Q: What surface of the target does this binder cover?

A: It covers a mostly helical patch and a neighbouring strand region on a Staphylococcus PadR family transcriptional regulator. All structures and outcomes here are computed predictions, not measurements.

Q: The target sequence is: MDSKLERRMFLGFIYIHILHHANEHPIYGSWMMDELRTHGYAMSAGTLYPLLHRMEDESLLVSEKTVVAGKQRKNYTITPFGEKMLEKSHQKLKEIVGEI

The starting 92-residue minibinder is: MKIKDKLTEEELEYIIDHAAIAKYGIDDEALEELAEFLRKNGINVDLSDDELADKIFRLAEFAADLLYKYDEDLKDYIDAKILDKMDEIFNQ

Modelled complex:
Amino acid sequence: MDSKLERRMFLGFIYIHILHHANEHPIYGSWMMDELRTHGYAMSAGTLYPLLHRMEDESLLVSEKTVVAGKQRKNYTITPFGEKMLEKSHQKLKEIVGEI
Amino acid sequence: MKIKDKLTEEELEYIIDHAAIAKYGIDDEALEELAEFLRKNGINVDLSDDELADKIFRLAEFAADLLYKYDEDLKDYIDAKILDKMDEIFNQ
């Protein structure tokens, strides 16, 4: 099995998963790691946490610090640009499925 | 003495994961856990806590920049670059 190819193919799906959940409710790193695992993506913290930060830098997400049980955590929600990109992704997926 | 002569791939992943959580997750526990791990492995025994935190955060930023800039298909290359950077940051 070529894990390099799988990672390239799956990164776009990981972006879509993150945007989808951030559109429904605030998300945070450990929650998103657990969620991706239920879909078969074994993603390390060293990969996911910088990815969330990058998605904020790309204006797809916005973050806010919160305090839960006396500990800080960073919550992400979708931006208007992220919503636009999520909709574009849905349209592309519909096009592919429609051609089958 | 070079860091890569002391660390397994699993230990390197542990360092990168905790640095990423501390830096990008704003998690002081991950920073404290990594600091203790490094001291137990003979790394950075002479630095203050502020200096250690700075070195850990520089490593996390470097690792994140590599992952952003390069395809994960270059994992061996990325790991080698991260180990070289650790040697640069943490050695005398």

How do they meet?

A: The binder's first helix lays D17, A20, I21 and Y24 across target A45, G46, Y49, P50 and H53. Its third helix adds A64, L67 and Y68. Around this largely nonpolar centre, the target presents lysines and arginines.

Q: Taking that design as the current lead, which way does Y68E/E72P move binding?

A: Downward: predicted binding deteriorates, so the lead stays. Binder Y68 rests against target R54, while loop residue E72 grazes target R7. Glutamate could in principle pair with arginine, but this candidate has no reliable pose in which to check.

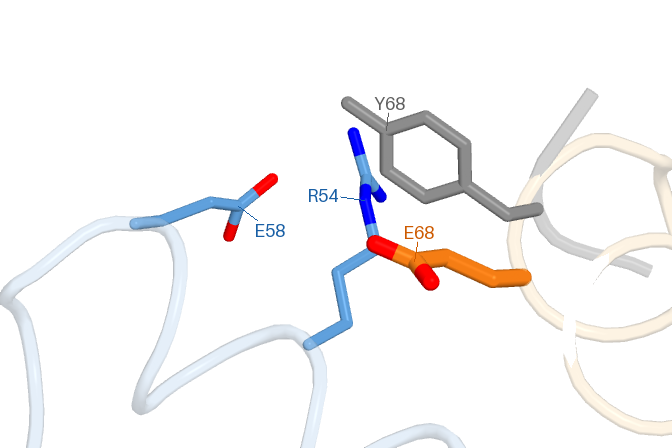
Y68E is overlaid on the earlier pose near target R54 and E58, with the old side chain gray, the new orange and the target blue. The close-ups each come from a single predicted structure, whose polar contacts are dashed; only those that persist from model to model count as bonds in the text.

Q: Which binds more strongly, D17F/Y24S or the current lead?

A: The lead, by prediction. Binder D17 hydrogen-bonds to the backbone of target G46, and Y24 covers target Y49, P50 and H53. The candidate's placement is uncertain, but phenylalanine cannot make that bond and serine offers little packing surface.

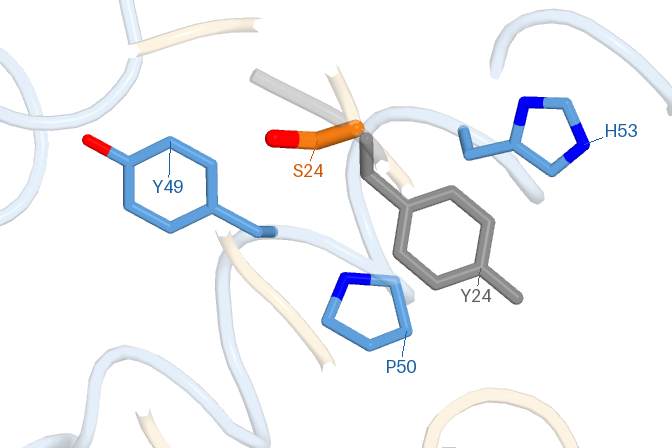
Y24S is overlaid on the earlier pose beside target Y49, P50 and H53.

Q: Does Y24L/E29D enhance affinity?

A: No, predicted affinity is diminished, with no dependable pose. The replacements remove the binder's Y24 ring and shorten the second-helix acid that pairs with target K71. Either could matter.

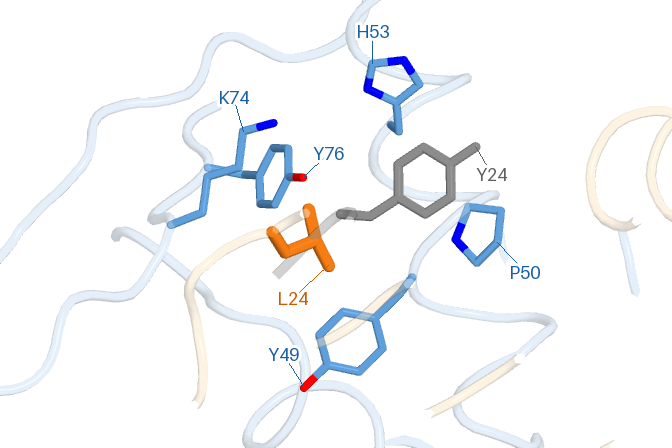
Y24L is overlaid on the earlier pose among target Y49, P50, H53, K74 and Y76.

Q: Would A20V/I21E hold the target more firmly?

A: No, less firmly in the prediction, and no clear pose emerges. Binder A20 sits against target P50, and I21 against target A45 and Y49. Branched valine may crowd the first site, while glutamate brings charge to the nonpolar second.

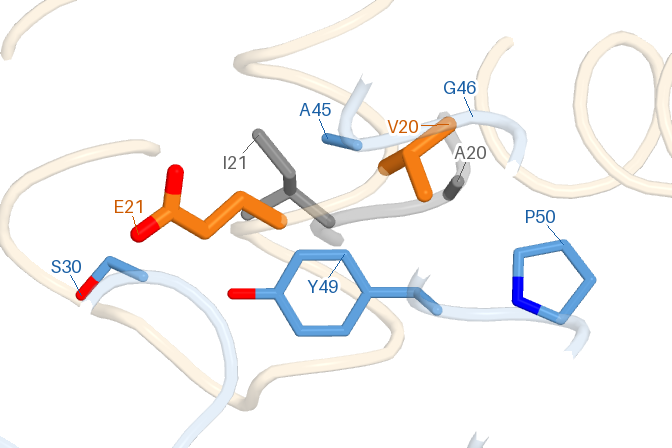
A20V/I21E is shown with target S30, A45, G46, Y49 and P50.

Q: Is L67S/D73S a good or bad idea for binding?

A: Good: predicted affinity rises greatly, making this the current lead. Where binder L67 leans on target G46, serine hydrogen-bonds to its backbone and touches target P50. Binder loop position 73 moves from target K4 to R8. Binder I26 also gains a backbone hydrogen bond with target K74, though the salt bridge to target K71 goes. Neither replacement can be credited alone.

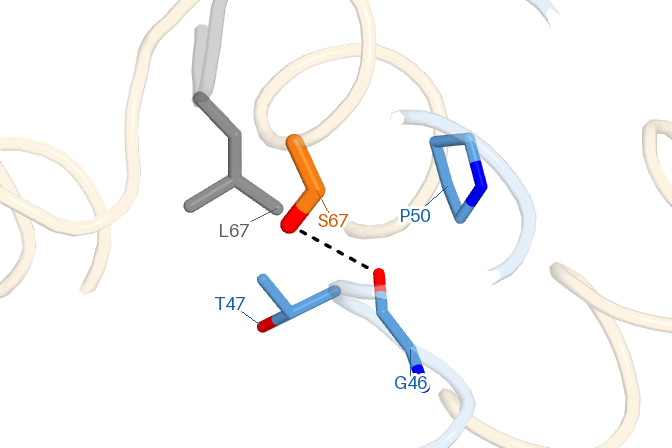
L67S is shown with target G46, T47 and P50.

Q: How does I21M/A64M affect the favourability of binding?

A: Computed favourability goes down. Binder M21 keeps target Y49 but trades A45 for S30 and M33. M64 presses on target G46 and P50, where alanine only brushes the proline. Binder A20, Y24 and I26 each lose a contact, suggesting that the longer side chains disturb the fit.

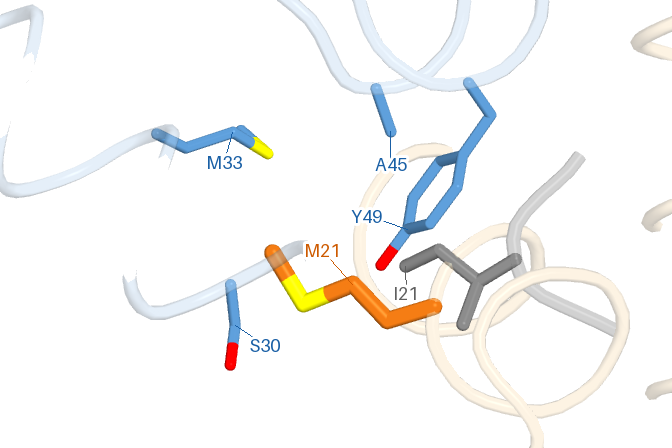
I21M is shown with target S30, M33, A45 and Y49.

Q: In which direction does S67L/E72P take binding?

A: Sharply downward in the prediction, leaving no trustworthy pose. The binder gives up serine's hydrogen bond to target G46 and the salt bridge that E72 now makes with target R7. Proline may also strain the loop.

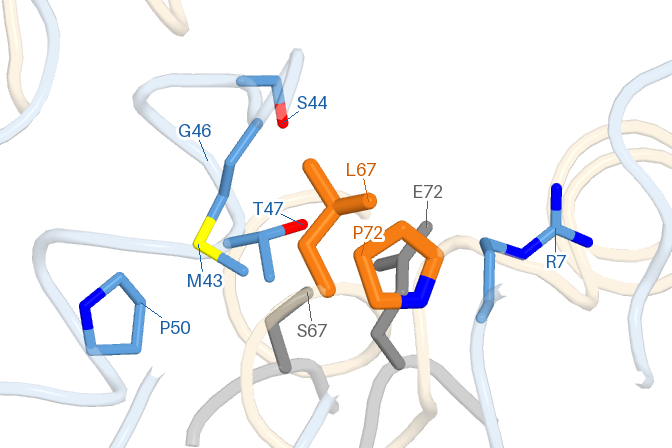
S67L/E72P is overlaid on the earlier pose near target R7, G46, T47 and P50.

Q: How does Y24L/A64Y rank against the current lead?

A: The lead is predicted to bind far more strongly. Binder Y24 and A64 both border target P50, so this removes a ring at one site and may force one into too little space at the other. With no credible pose, that remains an inference.

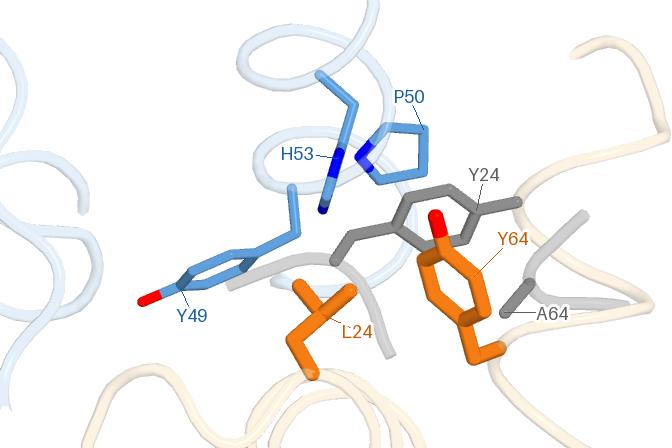
Y24L/A64Y is shown with target Y49, P50 and H53.

Q: Does I26G/L74E show enhanced affinity?

A: Yes, predicted affinity is enhanced, and it becomes the current lead. Binder loop residue I26 lies against target K65, Q72 and K74, whereas glycine only skims the first two. Binder position 74 has no lasting contact before or after. The pose shifts: binder E29 regains target K71 and A64 regains target P50, while binder D27 lets go of target S30 and Y49. Glycine's flexibility may allow this, or the added negative charge may suit the basic surface.

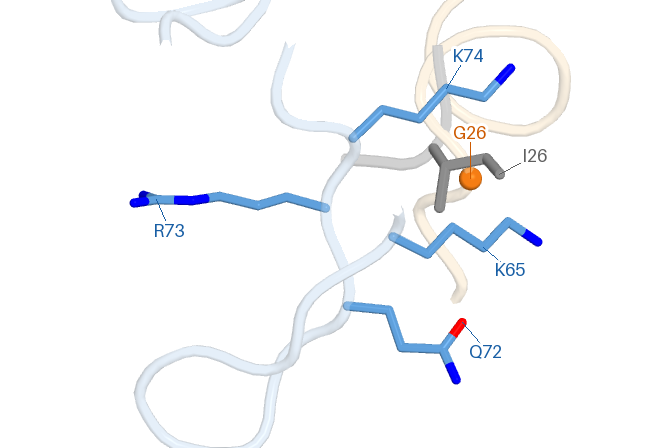
I26G is shown with target K65, Q72, R73 and K74.

Q: Would the binder grip more firmly with D17L/I21Q?

A: No, it is expected to grip far less firmly, and its placement is unresolved. Leucine cannot reproduce binder D17's hydrogen bond to target G46, and glutamine puts a polar group where isoleucine meets target A45 and Y49.

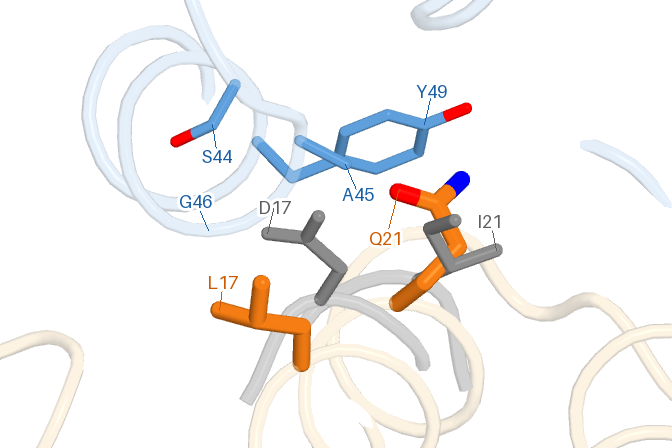
D17L/I21Q is overlaid on the earlier pose beside target S44, A45, G46 and Y49.

Q: Is G25E/A64W good or bad for binding?

A: Bad: predicted binding drops steeply. Binder G25, in the first helix, scarcely reaches target Y49, R73 and K74; glutamate contacts all three and hydrogen-bonds to the last one's backbone. W64 extends beyond target P50 to T47 and L51. These added contacts do not explain the loss.

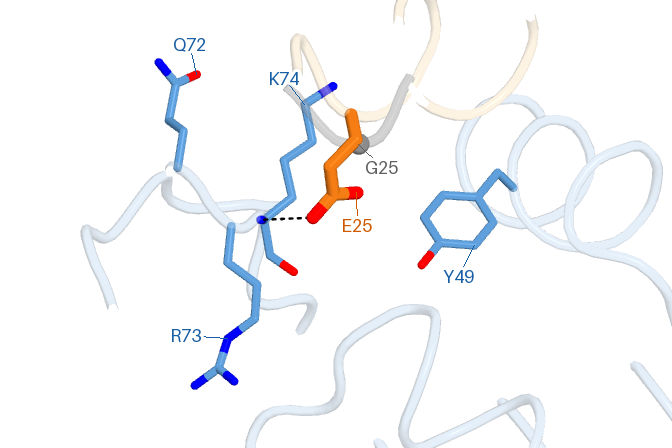
G25E is shown with target Y49, Q72, R73 and K74.

Q: What does I21Q/D71K do to the favourability of binding?

A: It falls a long way in the prediction. Binder Q21 still meets target A45 and Y49, and loop position 71 leaves target K4 for S3 and a salt bridge with E6. Partly burying a polar amide may cost more than that bridge returns.

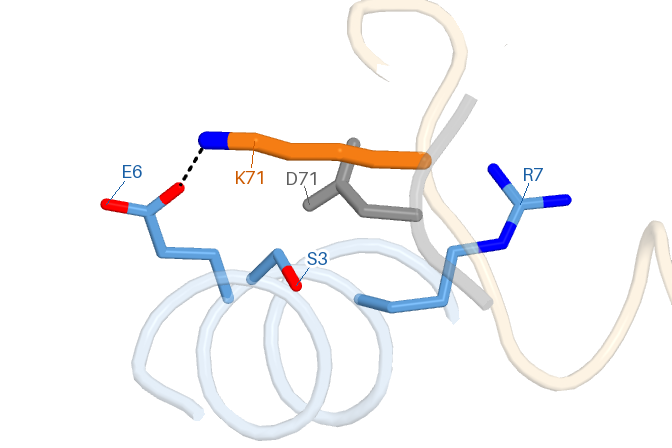
D71K is shown near target S3, E6 and R7, with the old binder overlaid on the new pose.

Q: Which way does binding go with A20F/E72T?

A: Predicted binding deteriorates greatly, with no convincing pose. Binder A20 fits against target G46 and P50, probably leaving no room for a ring. Binder E72 has no stable contact in the current lead, though its replacement could still contribute.

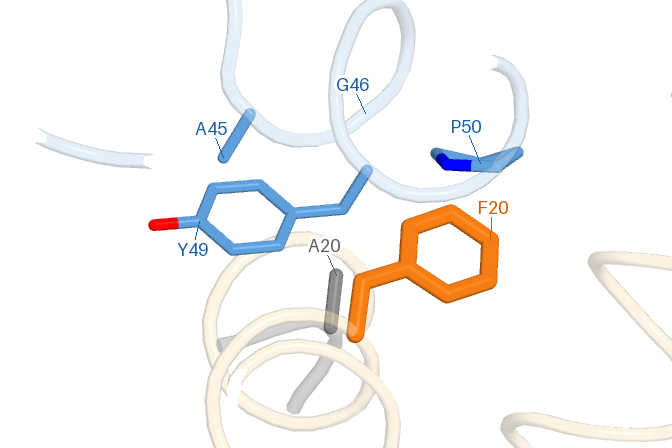
A20F is shown with target A45, G46, Y49 and P50.

Q: Which is stronger, D17H/S67E or the current lead?

A: The lead, by a wide predicted margin. Histidine probably substitutes poorly for binder D17's compact carboxylate at the backbone of target G46. Binder S67 has no persistent contact in this lead, and the candidate's pose is too uncertain to place the glutamate.

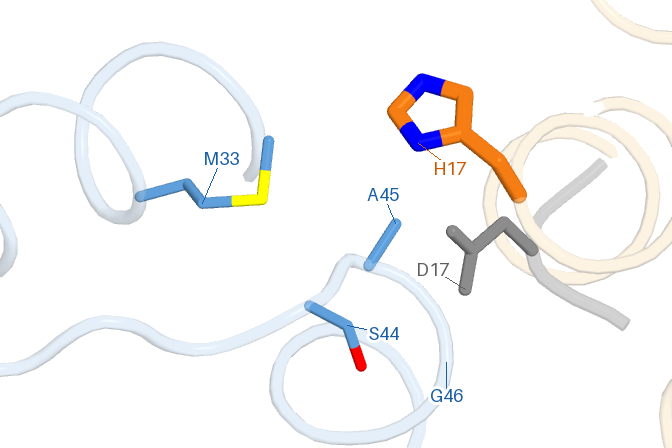
D17H is shown with target M33, S44, A45 and G46.

Q: Is affinity enhanced by Y24I/A64R?

A: No, modelled affinity is greatly diminished, without a reliable pose. Isoleucine probably cannot span target Y49, P50 and H53 as tyrosine does, and arginine adds bulk and charge where alanine meets target P50.

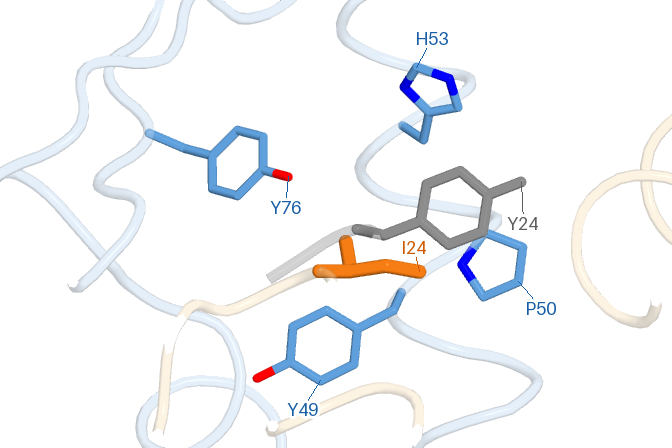
Y24I is shown with target Y49, P50, H53 and Y76.

Q: Would D65E/S67L give a firmer hold?

A: Yes, the predicted hold is firmer, and this becomes the current lead. Neither third-helix position has a stable contact beforehand. Binder E65, one methylene longer than aspartate, forms a salt bridge with target R54. L67 rests on target G46, and its backbone hydrogen-bonds to target R7. Either replacement may supply the gain.

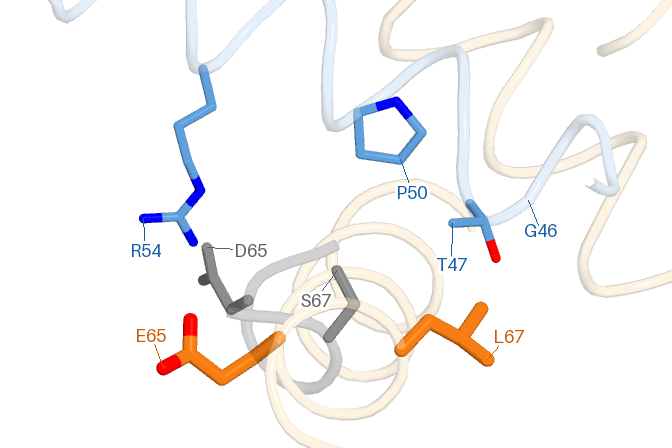
D65E/S67L is shown with target G46, T47, P50 and R54.

Q: Is A64N/L67E a good idea or a bad one?

A: Bad: predicted binding drops heavily. Binder position 64 still touches target P50, but position 67 exchanges target G46 and R7 for T47. Both new side chains may shed water without finding a polar partner.

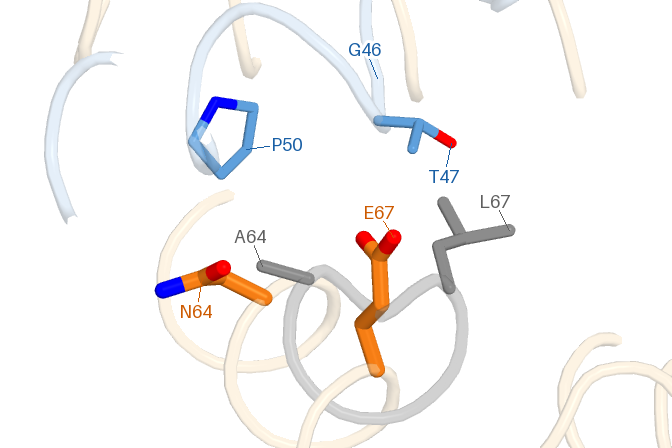
A64N/L67E is shown with target G46, T47 and P50.

Q: Which design comes out best overall?

A: The one carrying I26G/D65E/D73S/L74E, with leucine restored at 67, is predicted to bind far better than the start and has a confidently modelled interface. Its sequence is: MKIKDKLTEEELEYIIDHAAIAKYGGDDEALEELAEFLRKNGINVDLSDDELADKIFRLAEFAAELLYKYDESEKDYIDAKILDKMDEIFNQ

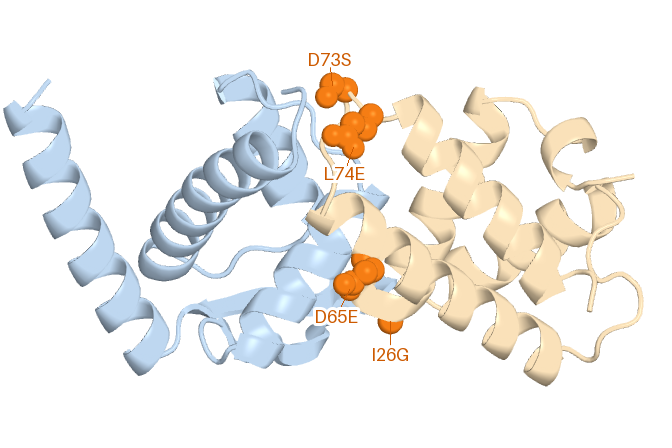
The final complex shows the target in pale blue and the binder in pale orange, with side chains that differ from the start as orange spheres.

Q: What does this target want from a binder?

A: The predictions favour a close fit around target G46 and P50. On the binder's first helix, that means aspartate at 17 to bond with the target backbone, small alanine at 20, nonpolar isoleucine at 21 and an aromatic ring at 24. On the third, they favour alanine at 64, glutamate at 65 reaching target R54, and tyrosine at 68 against target L11, L51 and R54. Binder position 67 accepts serine or leucine, depending on context, and the favoured loops carry G26, S73 and E74.

They disfavour enlarging binder positions 20 or 64, making 21 polar, losing D17 or Y24, and placing glutamate at 67 or proline at 72. Since every candidate combines two replacements, these preferences are inferred from patterns, with no single effect isolated.